A nanobody against the replication initiator DnaA

The target was DnaA, the protein that initiates chromosomal replication in bacteria, here a gammaproteobacterial sequence that may represent a single domain.

Target sequence: MSLSLWQQCLARLQDELPATEFSMWIRPLQAELSDNTLALYAPNRFVLDWVRDKYLNNINGLLNDFCGADARSCVLRWVLSQPARCRKER

Starting nanobody: QVQLVESGGGLVQAGGSLRLSCAASGYPFSTLTIGWYRQAPGKERELVAGISSRGGSTYYADSVKGRFTISRDNAKNTVYLQMNSLKPEDTAVYYCAALIRGSPGYAYWGQGTQVTVSS

In silico complex, binder last:
Amino acid sequence: MSLSLWQQCLARLQDELPATEFSMWIRPLQAELSDNTLALYAPNRFVLDWVRDKYLNNINGLLNDFCGADARSCVLRWVLSQPARCRKER
Amino acid sequence: QVQLVESGGGLVQAGGSLRLSCAASGYPFSTLTIGWYRQAPGKERELVAGISSRGGSTYYADSVKGRFTISRDNAKNTVYLQMNSLKPEDTAVYYCAALIRGSPGYAYWGQGTQVTVSS
């Protein structure tokens, strides 16, 4: 079983970042890959803004590494998650 | 649960300084990552500064780097935004926001404080 693109990125980010930063900012993200676009879903606006501004270069570098090795051109898209019925965001 | 109260807004001339306070209650302060957002009329709110729950990591938007400083005082359960060299484009309602370490899925928001920078 091969790792998904996002799982490969997660493994590298977990190794490269302090554990507290990874747990706080990276682990809450969900991902979908379609047509070489990796959509990252943040649970609220604060997480989205912080991660996009602080970790964009790290994540893009990993996409270039993994997708380039497979002769693919991957792009990143940031999405604010829809709240689940049991979760609240303000 | 987490309650945030901003204060320190007001009218100030361009080039002046102002210090905003965000007092937090209702949850252990040491677990809160706090950010300052601002929203000018007709614009989307934007994150301008943030400070991690233990103070080891900070964030500043490019538009405020070198002019704004965020800090936290754990004894007073308060985060400060020192705003220097203010410009008319800094005019906005400033909100603080909080994330709980271990539960960053929900963001808490204050009611805001108005900052007006006159030319």

The site comprised helical residues of the target, including Glu21, Met24, Trp25, Arg45, Phe46, Val47, Asp49, Trp50, Asp53 and Lys54, and the loop residues Pro28, Pro43 and Asn44. Numbering runs sequentially along each chain and follows no antibody scheme. All structures and outcomes below were computed, and none was tested experimentally. Every replacement was made in the binder and judged against the current lead, initially the starting nanobody.

(1) The first design was Ser53→Leu + Leu99→Tyr. In CDR2, Ser53 had no stable contact, whereas Leu99 in CDR3 lay against the target's Met24, Trp25, Phe46 and Val47. The pair was predicted to be a large loss for binding and was dropped. No reliable pose emerged, leaving the cause unclear.

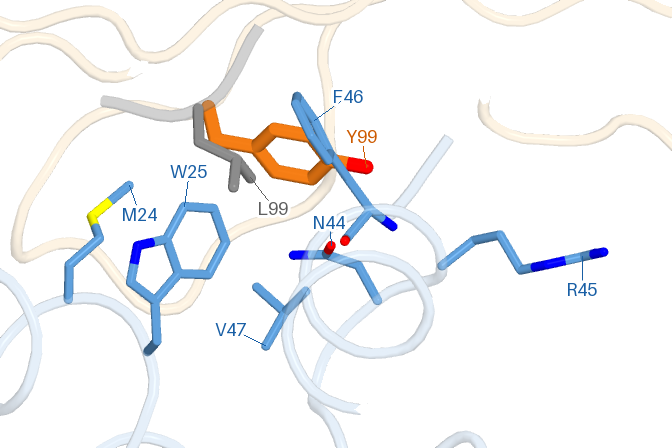
Leu99→Tyr overlaid on the earlier pose near the target's Met24, Trp25 and Phe46, with the old side chain gray, the new orange and target residues blue. Dashes in these pictures mark polar contacts in a single prediction; the text follows the consensus of the predictions, so the two can differ.

(2) Leu99→Tyr + Gly102→Ser combined the same change at that hydrophobic patch with one at a CDR3 glycine lacking steady contacts. Compared with the current lead, it was predicted to reduce affinity and was not kept. The binder again could not be placed with confidence.

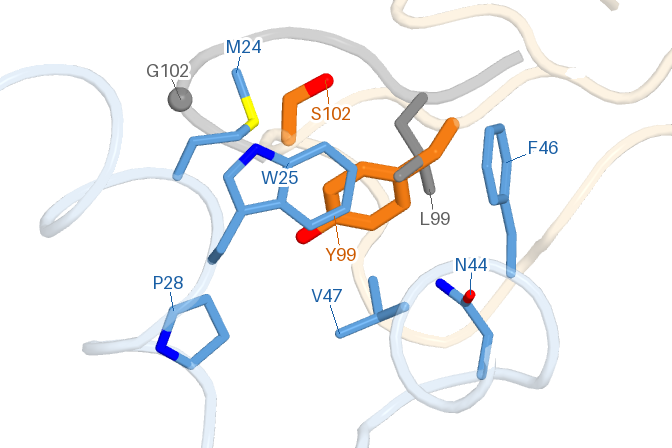
Leu99→Tyr + Gly102→Ser, with the target's Met24, Trp25, Phe46 and Val47.

(3) Leu99→Tyr + Arg101→Ala also shortened a CDR3 arginine that grazed the target's Met24. With these in place, the modelled binder fell far short of the current lead, which stood. Its pose was uncertain. Tyr99 was common to all the designs so far, but had never been tried alone.

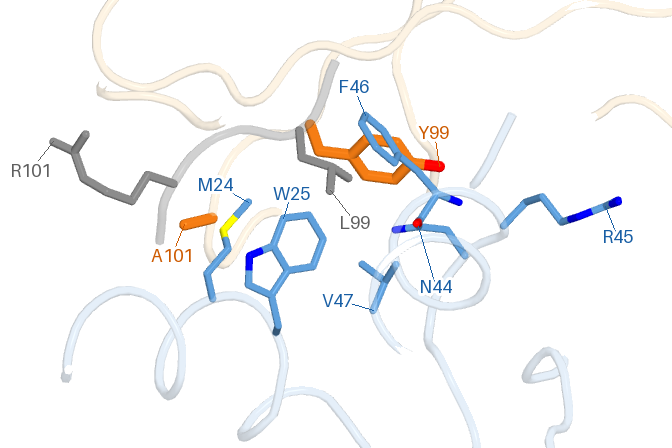
Leu99→Tyr + Arg101→Ala overlaid on the earlier pose, near the target's Met24, Trp25 and Phe46.

(4) Thr33→Ala + Ser53→Leu altered a CDR1 threonine resting on the target's Trp25 and the unengaged CDR2 serine. The pair seemed to help predicted binding and became the current lead. Ala33 still met Trp25, Leu53 reached the target's Met24, and the binder's Ser52 gained hydrogen bonds to Glu21 and Trp25 and contact with Trp50. Losses included a framework salt bridge to the target's Arg45. A smaller residue at 33 and a hydrophobic one at 53 may have let CDR2 settle closer, though their effects were not separated.

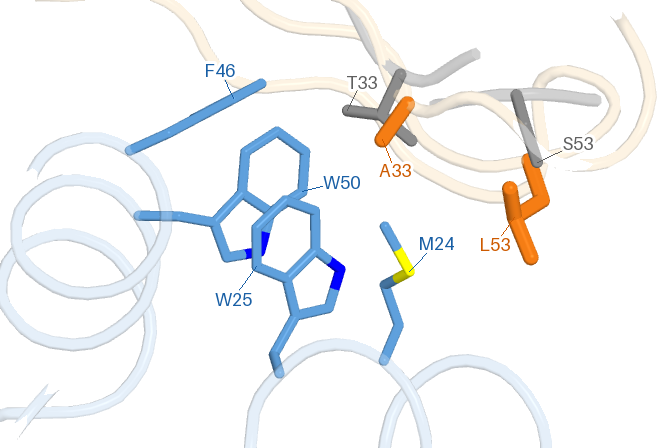
Thr33→Ala + Ser53→Leu, with the target's Met24, Trp25, Phe46 and Trp50.

(5) Leu99→Tyr + Ala107→Ile changed the leucine on the hydrophobic patch and a CDR3 alanine touching the target's Asn44. This was a predicted gain for binding, and both were carried forward. Tyr99 kept the leucine's partners and added a hydrogen bond to the backbone of the target's Met24, while Ile107 spanned Asn44, Arg45 and Phe46. The binder's Pro104 shifted from the target's Pro28 to Pro43 and lost its backbone hydrogen bond to Asn44. Given design 1, tyrosine apparently needed Ala33, Ile107 or both to be accommodated.

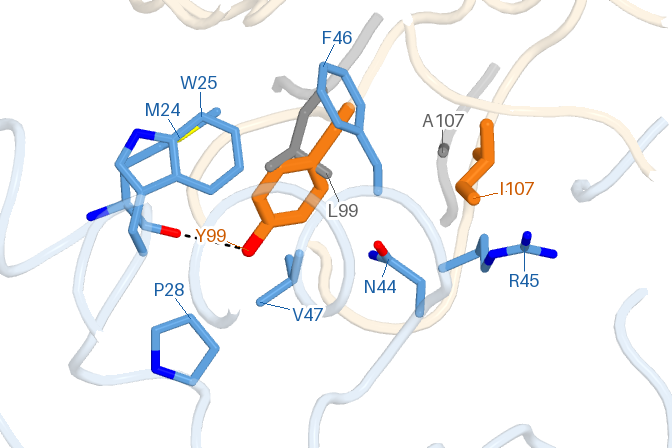
Leu99→Tyr + Ala107→Ile, with the target's Met24, Trp25, Asn44, Arg45 and Phe46.

(6) Gly102→Ser was tried alone, at a position still without a steady partner. It was predicted to enhance affinity and joined the current lead. Ser102 made no lasting contact either, but the binder's Pro104 regained its backbone hydrogen bond to the target's Asn44. Serine is less flexible than glycine and may have steadied the loop.

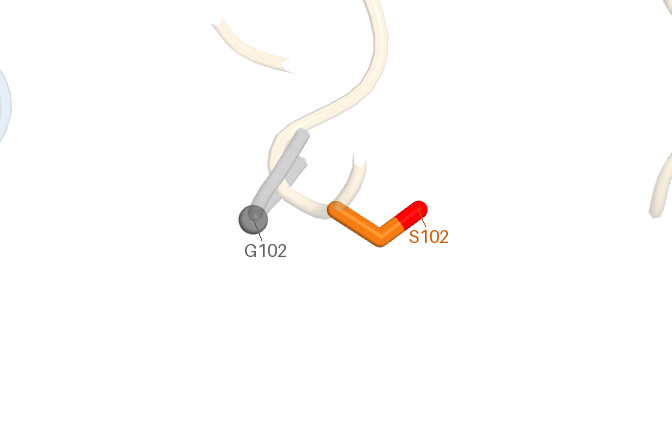
Gly102→Ser, with no target residue near enough to be drawn.

(7) Gly56→Lys + Tyr59→Arg lay in CDR2. Gly56 brushed the target's Glu21, and Tyr59 rested against Trp50 and Asp53, hydrogen bonding to the latter. The resulting binder was predicted to underperform the current lead and was discarded. Lys56 found no partner, while Arg59 kept both neighbours and formed a salt bridge with Asp53. An exposed charge pair may have been poor compensation for an aromatic ring, or losing the glycine may have strained the loop.

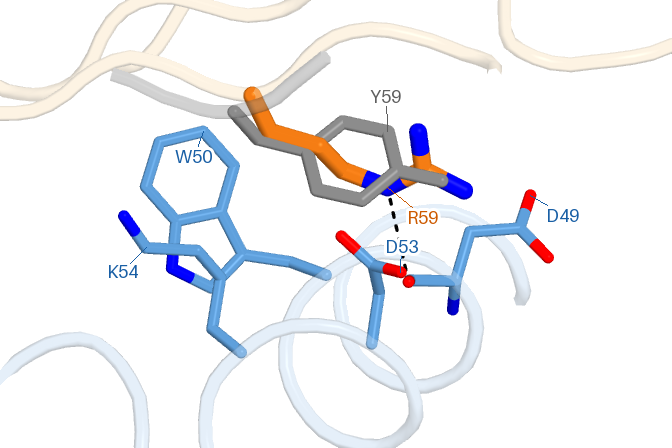
Tyr59→Arg, with the target's Asp49, Trp50, Asp53 and Lys54.

(8) Gly50→Leu + Gly105→His added side chains to a CDR2 glycine skimming the target's Trp50 and a CDR3 glycine skimming Pro43, Asn44 and Ala84. The pair seemed to hurt predicted binding severely and was rejected. Leu50 contacted the target's Phe46 and Trp50, and His105 met Pro43, but the binder's Leu47 left Phe46 and Ser52 lost its hydrogen bonds. The added bulk probably displaced neighbours that already fitted.

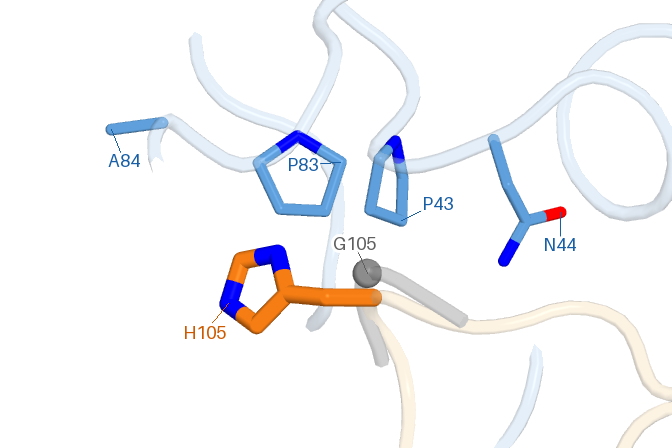
Gly105→His, with the target's Pro43, Asn44, Pro83 and Ala84.

(9) Ala33→Ile + Ser57→Gln enlarged the alanine on the target's Trp25 and a CDR2 serine hydrogen bonded to Glu21. The prediction was a loss for binding, so the current lead remained. Ile33 extended to the target's Met24 and Phe46, and Gln57 lay against Glu21 and Trp50 while bonding to Trp25. The binder's Ser52 lost its hold on Glu21, Trp25 and Trp50, suggesting that the larger residues took over existing interactions without improving on them.

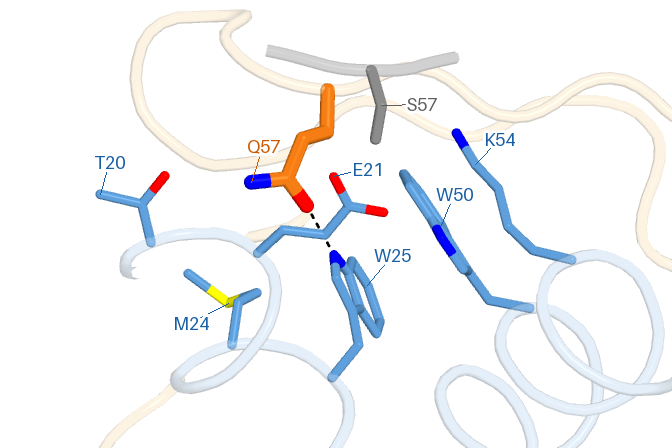
Ser57→Gln, with the target's Glu21, Trp25 and Trp50.

(10) Ile34→Pro + Arg101→Glu changed a CDR1 residue marginally touching the target's Phe46 and the arginine now lying on Met24. The design was predicted to reduce affinity sharply and was abandoned. No dependable pose was obtained. Proline may have disrupted the binder's strand, or the reversed charge may have been unsuitable.

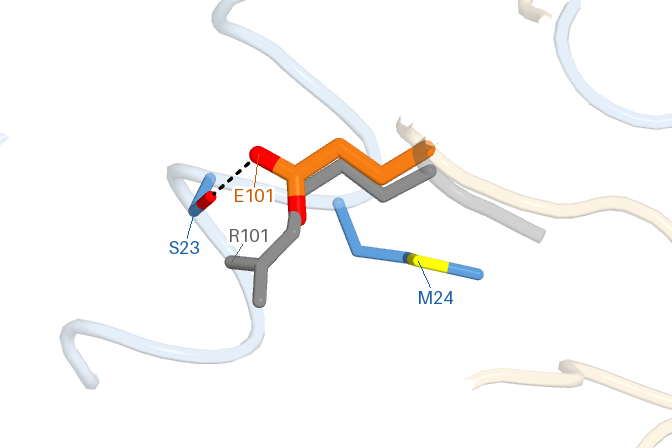
Arg101→Glu, with the target's Ser23 and Met24.

(11) Thr31→Tyr replaced a CDR1 residue in only faint contact with the target's Met24. With it in place, the modelled binder roughly matched the current lead, which was retained. The tyrosine engaged Met24 no more closely, so the position probably lay too far out to contribute.

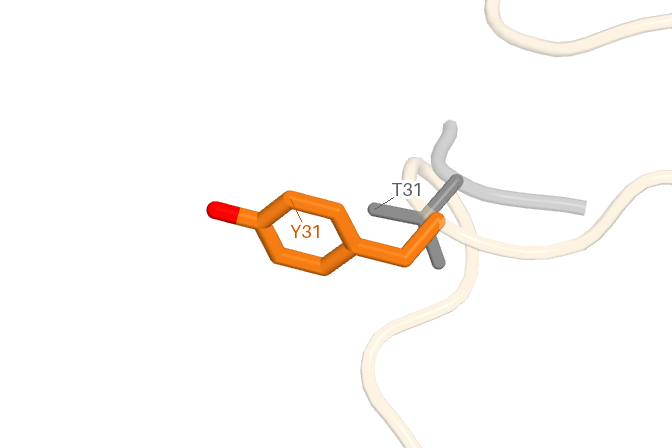
Thr31→Tyr, with no target residue within drawing range.

(12) Tyr99→Met exchanged the ring that covered the target's Met24, Trp25, Phe46 and Val47 and bonded to the Met24 backbone. It seemed to hurt predicted binding greatly and was not adopted. Methionine touched the same residues but lacked the hydrogen bond. As a single replacement, it indicated that hydrophobic contact was insufficient here, and that the hydroxyl, the rigid ring or both mattered.

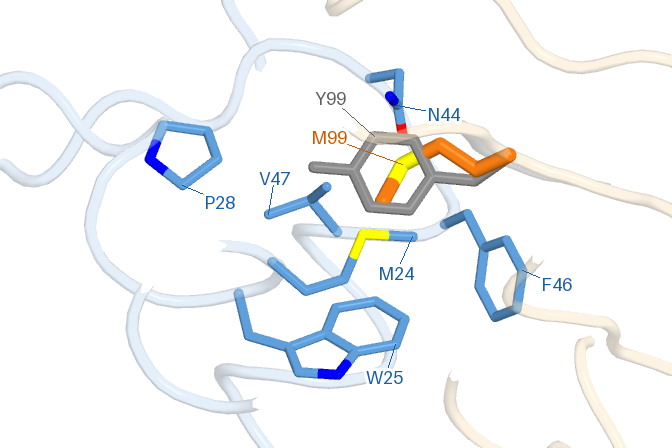
Tyr99→Met, with the target's Met24, Trp25, Phe46 and Val47.

(13) Tyr99→Leu + Arg101→Ser restored the original residue on that patch and shortened the arginine beside the target's Met24. This was a large predicted loss for binding, and the current lead was unchanged. Ser101 still touched Met24, but Leu99 had neither the backbone hydrogen bond nor the contact with the target's Val47. The result agreed with a need for tyrosine, although Ser101 may have contributed.

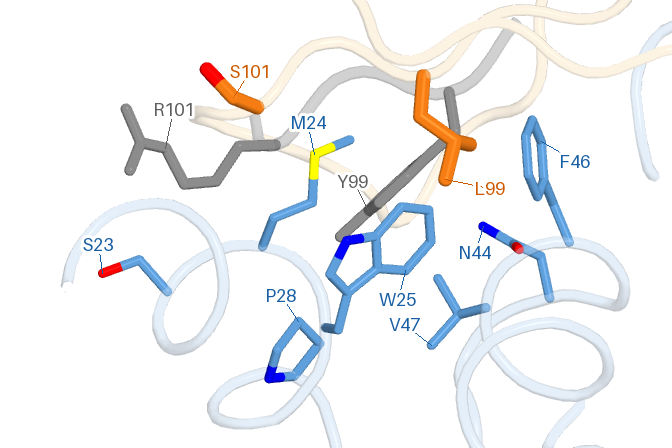
Tyr99→Leu + Arg101→Ser, with the target's Met24, Trp25, Phe46 and Val47.

(14) Ile51→Leu + Tyr59→Trp altered a CDR2 residue grazing the target's Trp50 and the tyrosine on Trp50 and Asp53. The pair was predicted to preserve affinity, and was not carried forward. Leu51 remained peripheral, while Trp59 kept the tyrosine's contacts and hydrogen bond and reached the target's Lys54. The binder's Ser52 lost its hydrogen bonds and Leu53 left the target's Met24, perhaps offset by gains elsewhere. Another aromatic hydrogen bond donor thus appeared acceptable at 59.

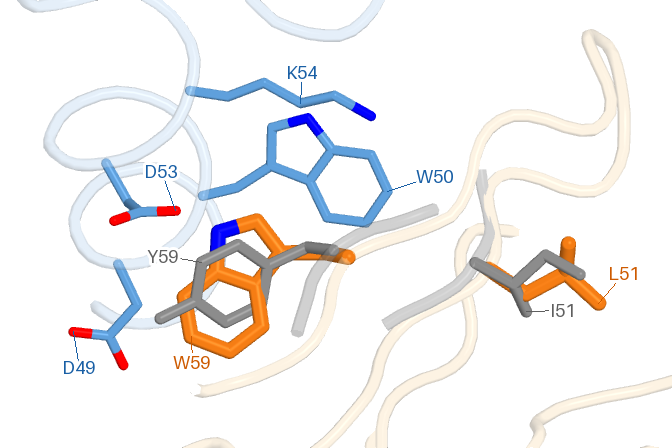
Ile51→Leu + Tyr59→Trp, with the target's Asp49, Trp50, Asp53 and Lys54.

(15) Gly50→Asp + Tyr59→His changed the glycine close to the target's Trp50 and the same tyrosine. The binder was predicted to underperform the current lead by a wide margin and was set aside. Its placement was unreliable. A carboxylate would plausibly be ill suited beside the target's aromatic rings, and design 8 had also suggested little room at 50, but His59 could share responsibility.

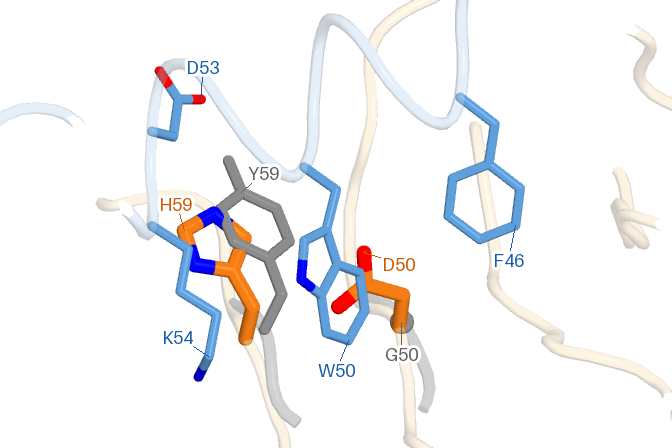
Gly50→Asp + Tyr59→His overlaid on the earlier pose, near the target's Phe46, Trp50 and Asp53.

(16) Tyr99→Ser kept a hydroxyl but removed the ring from the target's Met24, Trp25, Phe46 and Val47. It seemed to hurt predicted binding badly and was discarded. No credible pose resulted. Serine was presumably too short either to fill the patch or to reach the target's backbone.

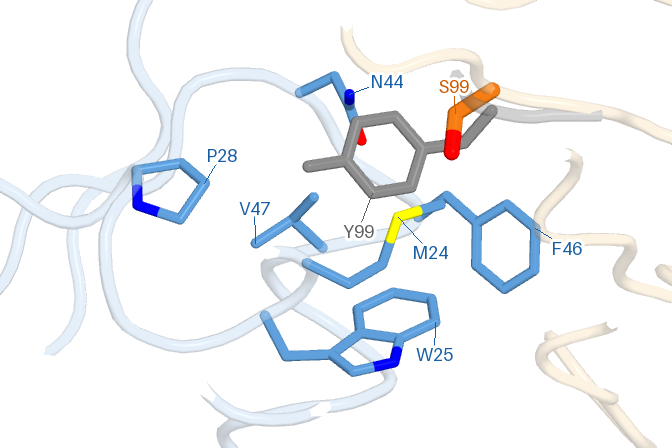
Tyr99→Ser overlaid on the earlier pose, near the target's Met24, Trp25, Phe46 and Val47.

(17) Ser52→Ala + Tyr99→Ala truncated both that tyrosine and the serine that bonded to the target's Glu21 and Trp25 and touched Trp50. The predicted loss for binding was large, and neither was kept. Ala52 only skimmed the two tryptophans, and Ala99 retained just the target's Phe46. Losing tyrosine could account for the result by itself, so the cost of Ala52 remained unknown.

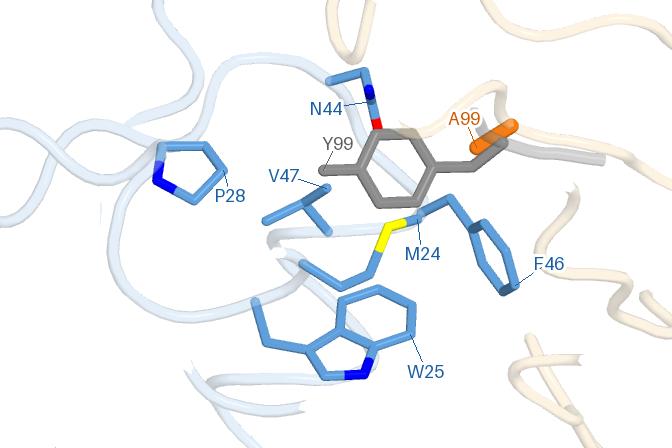
Tyr99→Ala, with the target's Met24, Trp25, Phe46 and Val47.

The best design overall was design 6, carrying Thr33→Ala + Ser53→Leu + Leu99→Tyr + Gly102→Ser + Ala107→Ile. It was predicted to bind far better than the starting nanobody, with a confidently modelled interface.

Final sequence: QVQLVESGGGLVQAGGSLRLSCAASGYPFSTLAIGWYRQAPGKERELVAGISLRGGSTYYADSVKGRFTISRDNAKNTVYLQMNSLKPEDTAVYYCAAYIRSSPGYIYWGQGTQVTVSS

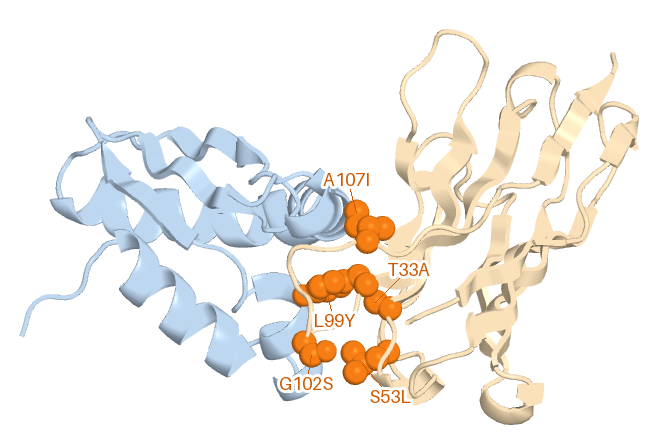
The final complex, with the target pale blue, the binder pale orange and side chains that differ from the start as orange spheres.

Above all, the predictions favored tyrosine at binder position 99, covering the target's Met24, Trp25, Phe46 and Val47 and bonding to the Met24 backbone. It succeeded only alongside a small Ala33 and hydrophobic Leu53 and Ile107, the last two meeting the target's Met24 and its Asn44 to Phe46 stretch respectively. Serine was preferred to glycine at 102, probably for its effect on the loop.

In CDR2, the favored arrangement had small polar residues at 52 and 57 facing the target's Glu21, although design 14 held level without the Ser52 hydrogen bonds. An aromatic donor, tyrosine or tryptophan, suited position 59 against the target's Trp50 and Asp53. The binder's unaltered framework residues Tyr37 and Leu47 completed the interface at the target's Asp49 and Phe46.

The predictions argued most clearly against smaller or non-aromatic residues at 99 once its surroundings suited tyrosine. On the weaker evidence of paired replacements, they also disfavored side chains at glycines 50, 56 and 105, bulk at 33 and 57, proline at 34, arginine or histidine at 59, and removal of Arg101. Additional contacts often brought no predicted benefit when they displaced existing ones.